# Design review: a nanobody against a Corynebacterium helix-turn-helix protein

Target, a helix-turn-helix domain-containing protein from Corynebacterium (possibly one domain of it): MQPKIIDADTGKELWTGADCADHIGVSYAAWRNYSANHRTPEHVAMILGRTRLWLADEVREWHANRPGSPHQLRK

Starting nanobody, numbered sequentially along the chain: QVQLVESGGGLVQAGGSLRLSCAASGRTFRPINMGWFRQAPGKERDIVAAIEWSTGKTYYADSVKGRFTISRDNAKNTVYLQMNSLKPEDTAVYYCNALSYSLETGHLLLSWGQGTQVTVSS

Co-folded model of the target and the binder:
Amino acid sequence: MQPKIIDADTGKELWTGADCADHIGVSYAAWRNYSANHRTPEHVAMILGRTRLWLADEVREWHANRPGSPHQLRK
Amino acid sequence: QVQLVESGGGLVQAGGSLRLSCAASGRTFRPINMGWFRQAPGKERDIVAAIEWSTGKTYYADSVKGRFTISRDNAKNTVYLQMNSLKPEDTAVYYCNALSYSLETGHLLLSWGQGTQVTVSS
């Protein structure tokens, strides 16, 4: 079983950088580069001081609207 | 269910010190990490410091390194933030957070406290 990370206040799912990379079909290294260059949604939390967390729905929406995105991935 | 309660905020002159506490409660609290974030008016909530519960490994934002120290008391499920050499730019609502494992659901829960105000006057 792959546990999810859930925001206890909102019930919304949070993703690690690996989850985000998997969603958009890139390597983790590519995701890190995109994030470091401010080309992704901003992370909304951090664990262990180094593991950033993103709102899954924000990443889904951002990916669906990316330049060159195959727009069929809207939600 | 996890409840986080911050305390120790207040008004202090620049150069002064404050110590924040965050106590976690709940019979099934199994922390993985705890940390502190802060939010100034009109800004996004930013990380300040975090500690990995099992190892004690710490992280600090560059803006607070050398001035702030995060620590924990495992027996009390409490994290502390010692804030020294405070500056007006440190003025914000400080939020405790925790990532914990839920035995009930098998998922990780990211929990936030209600926040404590820190105001640093010049």

The site combined the target's strand at Ile5 to Asp7 with its largely hydrophobic stretch from Ala45 to Gly49. In CDR3 of the binder, Leu108 and Leu110 formed backbone hydrogen bonds with target Lys4, Ile6 and Ala8, much as neighbouring strands do in a sheet. Binder Asn33, Phe37, Ile47, Glu52, Tyr59 and Leu99 covered the other stretch.

All structures and binding effects here were computed, not measured, and may be mistaken. Every change was made in the binder, and each variant was compared with the reference, the best design up to that point.

## 1. Positions 50 and 110

With glycine in place of Ala50 and histidine in place of Leu110, predicted binding stayed put. In CDR3, His110 kept the backbone bonds and the contact with target Leu14. It also reached target Ile47 and Leu53 and hydrogen-bonded to the Met46 backbone. In CDR2, residue 50 only grazed target Leu48 either way, while binder Tyr59 lost touch with target Gly49. The added contacts brought no net benefit, and neither change was kept.

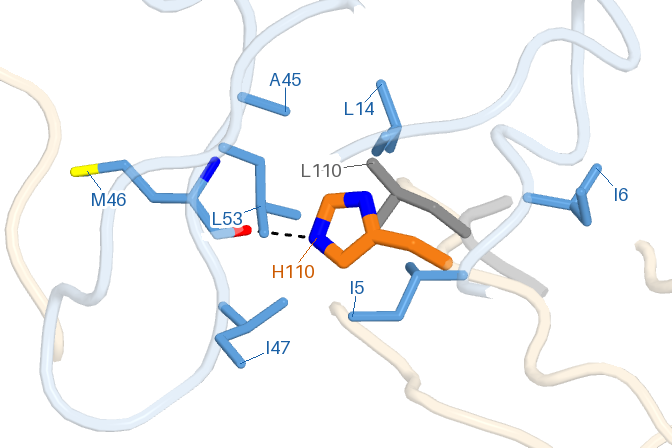
Histidine (orange) in place of Leu110 (gray), with target residues in blue, including Leu14, Met46, Ile47 and Leu53. These views use one predicted model apiece and draw its polar contacts as dashes; the text follows the consensus of the predictions, so the two can differ.

## 2. Positions 99 and 110

The variant with isoleucine in place of Leu99 and glutamate in place of Leu110 was predicted to bind more weakly than the reference, and was dropped. It had no reliable pose, so its contacts were unknown. Leu99 had rested on target Ile47, and Leu110 on Leu14. A charge beside that hydrophobic surface seemed the likelier problem, although isoleucine's different branching could have contributed.

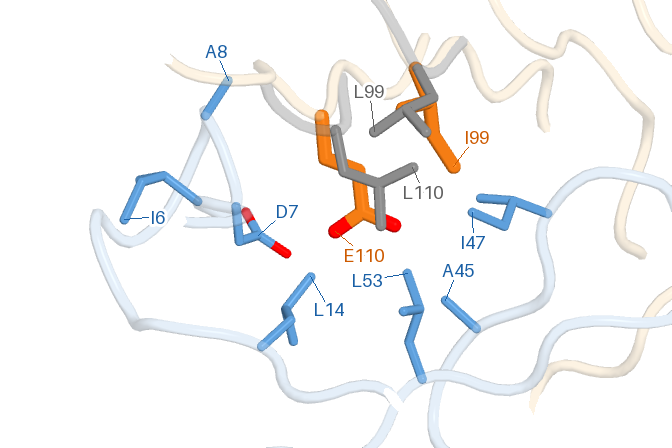
Glutamate in place of Leu110 and isoleucine in place of Leu99, laid onto the earlier pose near target Ile6, Leu14 and Ile47.

## 3. Positions 55 and 104

Glycine in place of Thr55 and aspartate in place of Glu104 were expected to leave binding as it was. Neither position, in CDR2 and CDR3 respectively, touched the target consistently before or after, which probably explained the indifference. The reference stood.

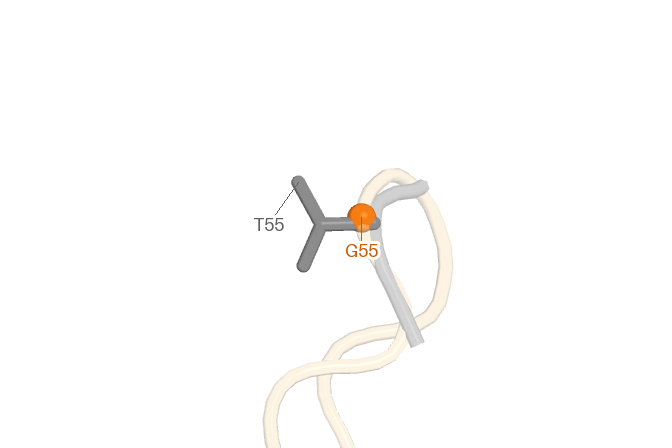
Glycine in place of Thr55, with the old binder laid onto the new pose and no target residue close enough to draw.

## 4. Positions 106 and 110

Aspartate in place of Gly106, with serine in place of Leu110, made the binder less sticky in the prediction. No dependable pose emerged, and both were discarded. Serine was probably too small and polar to cover target Leu14 as leucine had. Gly106, which brushed target Pro3, may also have given CDR3 a backbone freedom that aspartate lacked.

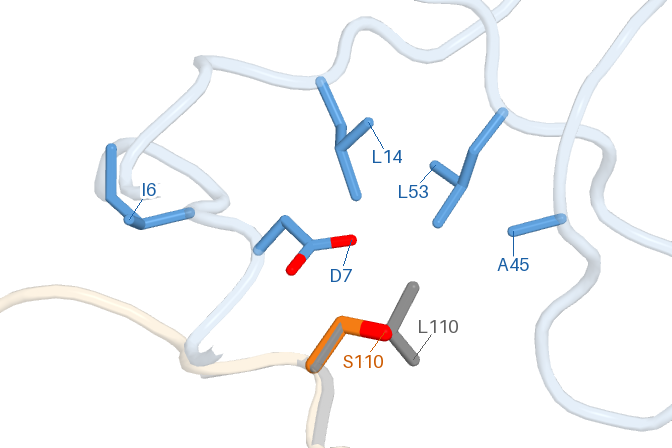
Serine in place of Leu110, near target Ile6, Leu14 and Leu53.

## 5. Positions 33 and 111

For glutamate in place of Asn33 and arginine in place of Ser111, the predicted outcome was a gain of affinity. In CDR1, Asn33 had leaned on target Ile47 and Leu48. Glu33 stayed against Leu48 and hydrogen-bonded to the backbone of Leu48 and Gly49, where amide groups would suit a carboxylate. Arg111 lay against target Ala8, which serine had scarcely reached. Either could have helped, and both entered the new reference.

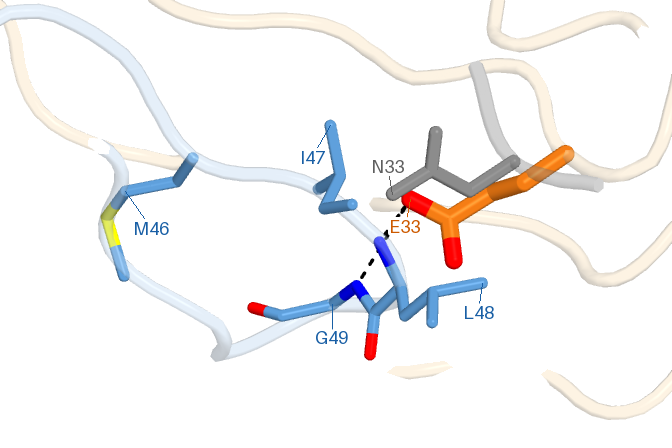
Glutamate in place of Asn33, beside target Ile47, Leu48 and Gly49.

## 6. Positions 100 and 108

With asparagine in place of Ser100 and phenylalanine in place of Leu108, predicted binding went up. Phe108 preserved the backbone bonds to target Lys4 and Ile6 and the contact with Ile5, and its broader ring also covered Pro3. That was the likelier source of the gain, since residue 100 had no lasting target contact in either form, but the two were not separated. Both were carried forward.

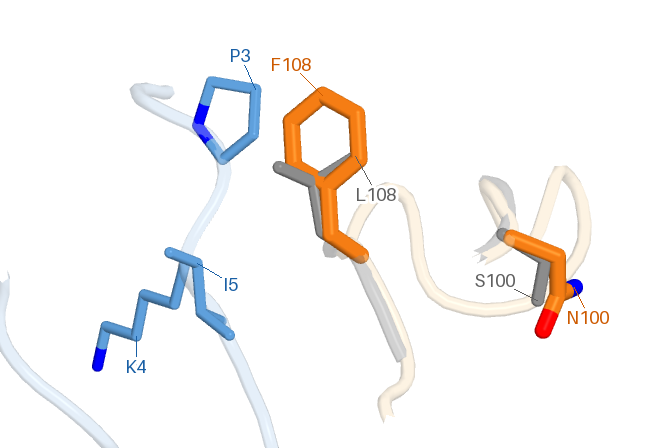
Phenylalanine in place of Leu108 and asparagine in place of Ser100, with target Pro3, Lys4 and Ile5.

## 7. Positions 97 and 109

Against the reference, the variant with glycine in place of Asn97 and glutamine in place of Leu109 was predicted to bind far more weakly. Asn97 had only skimmed target Met46, while Leu109 had sat on Ile6. Glycine may have loosened the base of CDR3, and glutamine offered less hydrophobic cover, but without a trustworthy pose the cause remained open. Neither was kept.

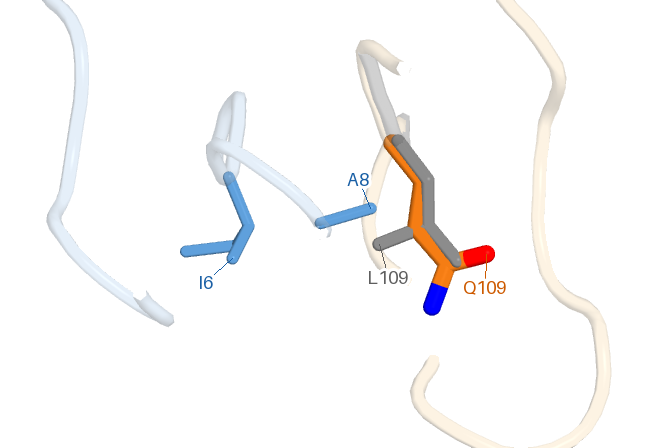
Glutamine in place of Leu109, near target Ile6 and Ala8.

## 8. Positions 97 and 99

Arginine in place of Asn97 and phenylalanine in place of Leu99 were expected to improve binding. The longer Arg97 reached the target Met46 backbone with a hydrogen bond. Phe99 met target Ile47 and Leu48, as leucine by then did, but with a larger hydrophobic face. Elsewhere, binder Tyr59 settled on Leu48 and Arg111 formed a salt bridge with target Asp9, so the benefit may have been spread across the interface. This variant became the reference.

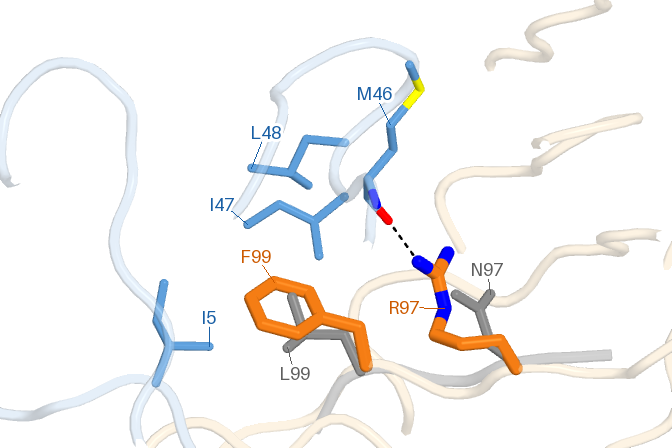
Phenylalanine in place of Leu99 and arginine in place of Asn97, with target Met46, Ile47 and Leu48.

## 9. Positions 50 and 107

Threonine in place of Ala50, with arginine in place of His107, left the modelled binder no more or less sticky. Arg107 still lay against target Lys4 and Ile6, but gave up histidine's hydrogen bond to the Lys4 backbone and brought a positive charge near that lysine. Thr50 just reached target Gly49. New contacts from binder Tyr101 to target Pro3 and from Tyr59 to Arg50 may have compensated, though Tyr59 left Leu48. The reference was retained.

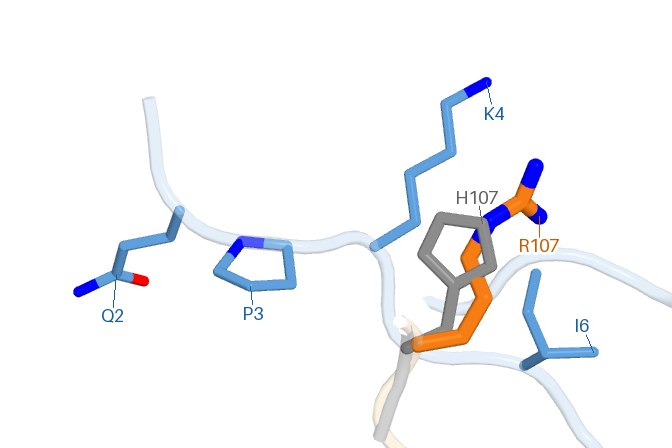
Arginine in place of His107, near target Pro3, Lys4 and Ile6.

## 10. Positions 102 and 107

For isoleucine in place of Ser102 and arginine in place of His107, the prediction was a large loss of affinity. Arg107 again lacked the hydrogen bond and sat near the like charge of target Lys4, this time no longer nestling against it. Binder Phe99 also slipped off target Leu48. Since the same arginine had been tolerated in variant 9, Ile102 may have disturbed the loop, despite making no steady target contact. The contacts did not explain the size of the loss. Both were dropped.

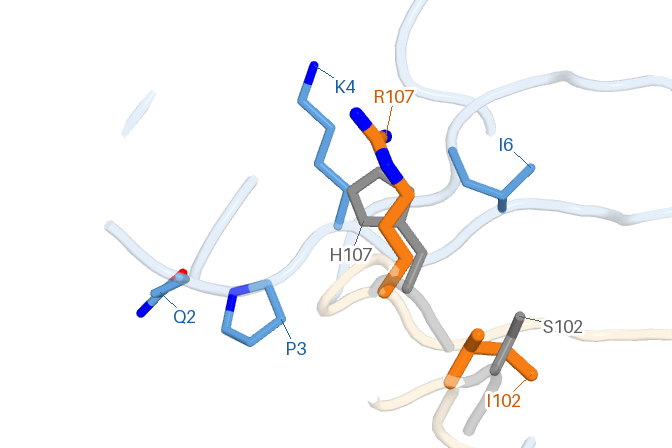
Arginine in place of His107 and isoleucine in place of Ser102, with target Pro3, Lys4 and Ile6.

## 11. Positions 104 and 109

With aspartate in place of Glu104 and glutamate in place of Leu109, predicted binding held about level. Residue 104 stayed clear of the target, and residue 109 only brushed target Ile6 and Ala8 in either form. Some contacts lapsed, including binder Arg111's salt bridge to Asp9, without evident cost. Tolerance of a charge at 109 hinted that Gly97 had been the greater liability in variant 7, though the reference had changed since. Neither change was adopted.

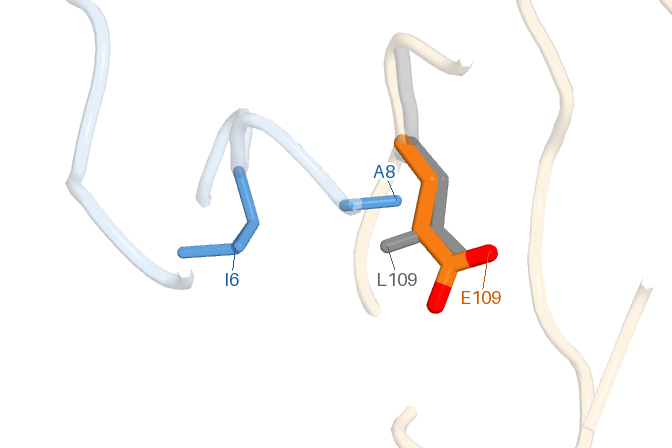
Glutamate in place of Leu109, near target Ile6 and Ala8.

## 12. Positions 107 and 110

The variant with lysine in place of His107 and aspartate in place of Leu110 was predicted to bind much more weakly than the reference. It found no credible pose and was discarded. In the earlier arrangement, aspartate would have put a charge against target Leu14 and Ile47, and lysine would have faced target Lys4. All the variants so far with an acidic or small polar residue at 110 had fared poorly, though each carried a second change.

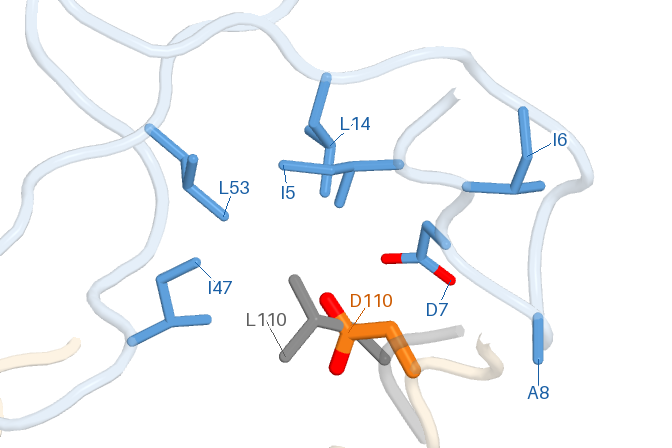
Aspartate in place of Leu110, laid onto the earlier pose near target Leu14, Ile47 and Leu53.

## 13. Positions 33 and 106

Glycine in place of Glu33 and serine in place of Gly106 were expected to weaken binding. Without a side chain, residue 33 lost its hydrogen bonds to the target's Leu48 and Gly49 backbone. Binder Arg97 also lost its bond to target Met46, and Phe99 its contact with Leu48, suggesting that Glu33 helped seat this whole side. Ser106 grazed target Pro3 just as glycine had. The reference stood.

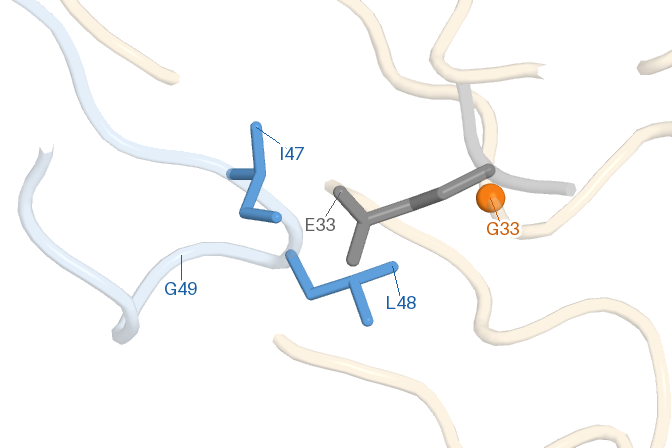
Glycine in place of Glu33, beside target Ile47, Leu48 and Gly49.

## 14. Positions 99 and 106

Glutamate in place of Phe99, with aspartate in place of Gly106, made the binder far less sticky in the prediction, and no pose could be relied on. Trading the ring on target Ile47 and Leu48 for a carboxylate would remove hydrophobic cover and risk burying a charge. Asp106 could have shared the blame, having also appeared in variant 4. Neither was kept.

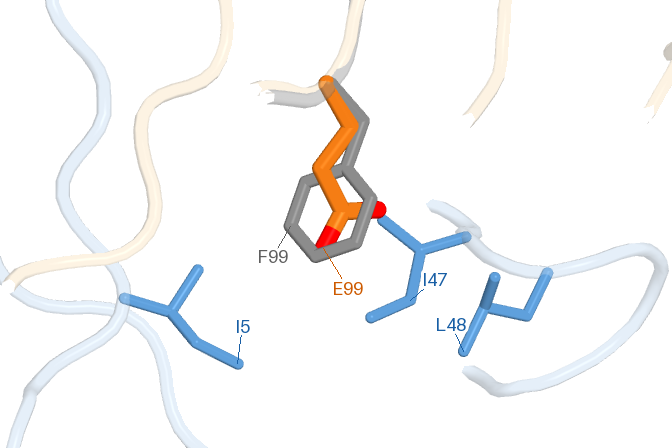
Glutamate in place of Phe99, laid onto the earlier pose near target Ile5, Ile47 and Leu48.

## 15. Positions 52 and 108

For serine in place of Glu52 and histidine in place of Phe108, the predicted outcome was lower affinity. His108 kept the backbone bonds and the contact with target Ile5 but, like the original leucine, did not cover Pro3. This supported the idea that a large nonpolar ring suited the spot, although Ser52 also gave up a faint CDR2 contact with target Leu48. Both were set aside.

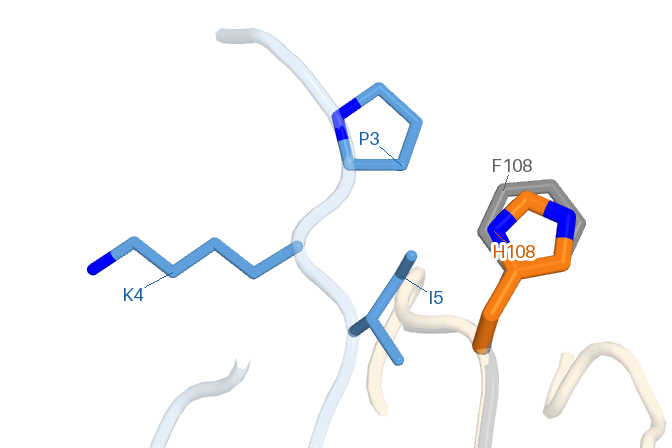
Histidine in place of Phe108, near target Pro3, Lys4 and Ile5.

## 16. Positions 33 and 111

With serine in place of Glu33 and serine in place of Arg111, predicted binding went down. Ser33 still touched target Leu48 but seemed too short for glutamate's hydrogen bonds, and Ser111 could not form the salt bridge to target Asp9. As in variant 13, binder Arg97 lost its bond to Met46. New CDR2 contacts with target Leu48 and Arg50 apparently fell short of compensating, and the reference was retained.

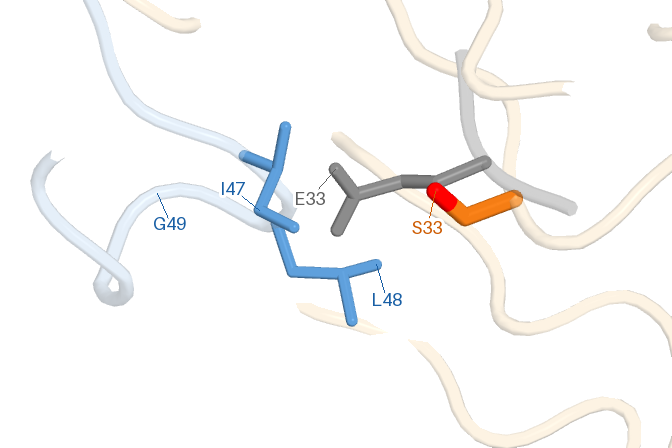
Serine in place of Glu33, beside target Ile47, Leu48 and Gly49.

## 17. Positions 99 and 110

The variant with tyrosine in place of Phe99 and isoleucine in place of Leu110 was predicted to bind about as well as the reference. Tyr99 covered the same target residues, Ile47 and Leu48. Ile110 kept the backbone bonds and the contacts with target Leu14 and Ile47, and added Ile5. Similar size and chemistry probably made both acceptable, but neither was carried forward.

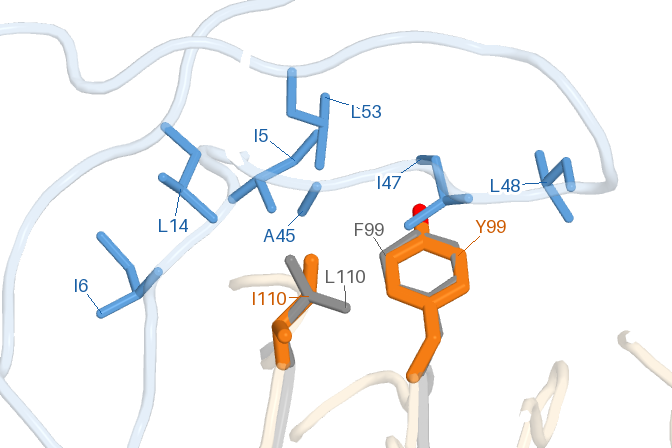
Isoleucine in place of Leu110 and tyrosine in place of Phe99, with target Ile5, Leu14, Ile47 and Leu48.

## The best design

Variant 8 was the best overall, carrying Glu33, Arg97, Phe99, Asn100, Phe108 and Arg111. It was predicted to bind far better than the starting nanobody, with moderate confidence in the modelled interface.

Final sequence: QVQLVESGGGLVQAGGSLRLSCAASGRTFRPIEMGWFRQAPGKERDIVAAIEWSTGKTYYADSVKGRFTISRDNAKNTVYLQMNSLKPEDTAVYYCRAFNYSLETGHFLLRWGQGTQVTVSS

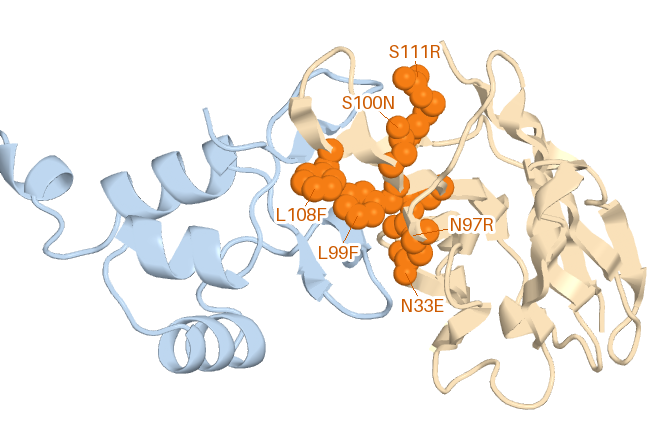
The whole final complex, with the target pale blue, the binder pale orange and side chains that differ from the start as orange spheres.

## What the target wants from a binder

The predictions favored a CDR3 whose backbone at 108 and 110 paired with target Lys4, Ile6 and Ala8, with bulky side chains covering the hydrophobic surface nearby. That meant phenylalanine at 108 over target Pro3 and Ile5, phenylalanine or tyrosine at 99 over Ile47 and Leu48, and leucine or isoleucine at 110 against Leu14 and Ile47. Histidine at 110 was tolerated in an early design. Binder Phe37 and Ile47 on target Met46, and Tyr59 on Leu48 and Gly49, completed the cover but were never varied.

Around this core, the predictions favored long charged side chains with specific partners: Glu33 for the target's Leu48 and Gly49 backbone, Arg97 for the Met46 backbone, and Arg111 for Asp9. Binder positions 50, 55 and 104 appeared tolerant of the changes tried.

They disfavored acidic residues at 99 or 110, serine at 110, glycine or serine at 33, and histidine at 108. Gly97, Ile102 and Asp106 appeared only in variants with weaker predicted binding, and a positive charge at 107, beside target Lys4, never accompanied a gain. Because all changes came in pairs, these preferences for single positions remain inferences.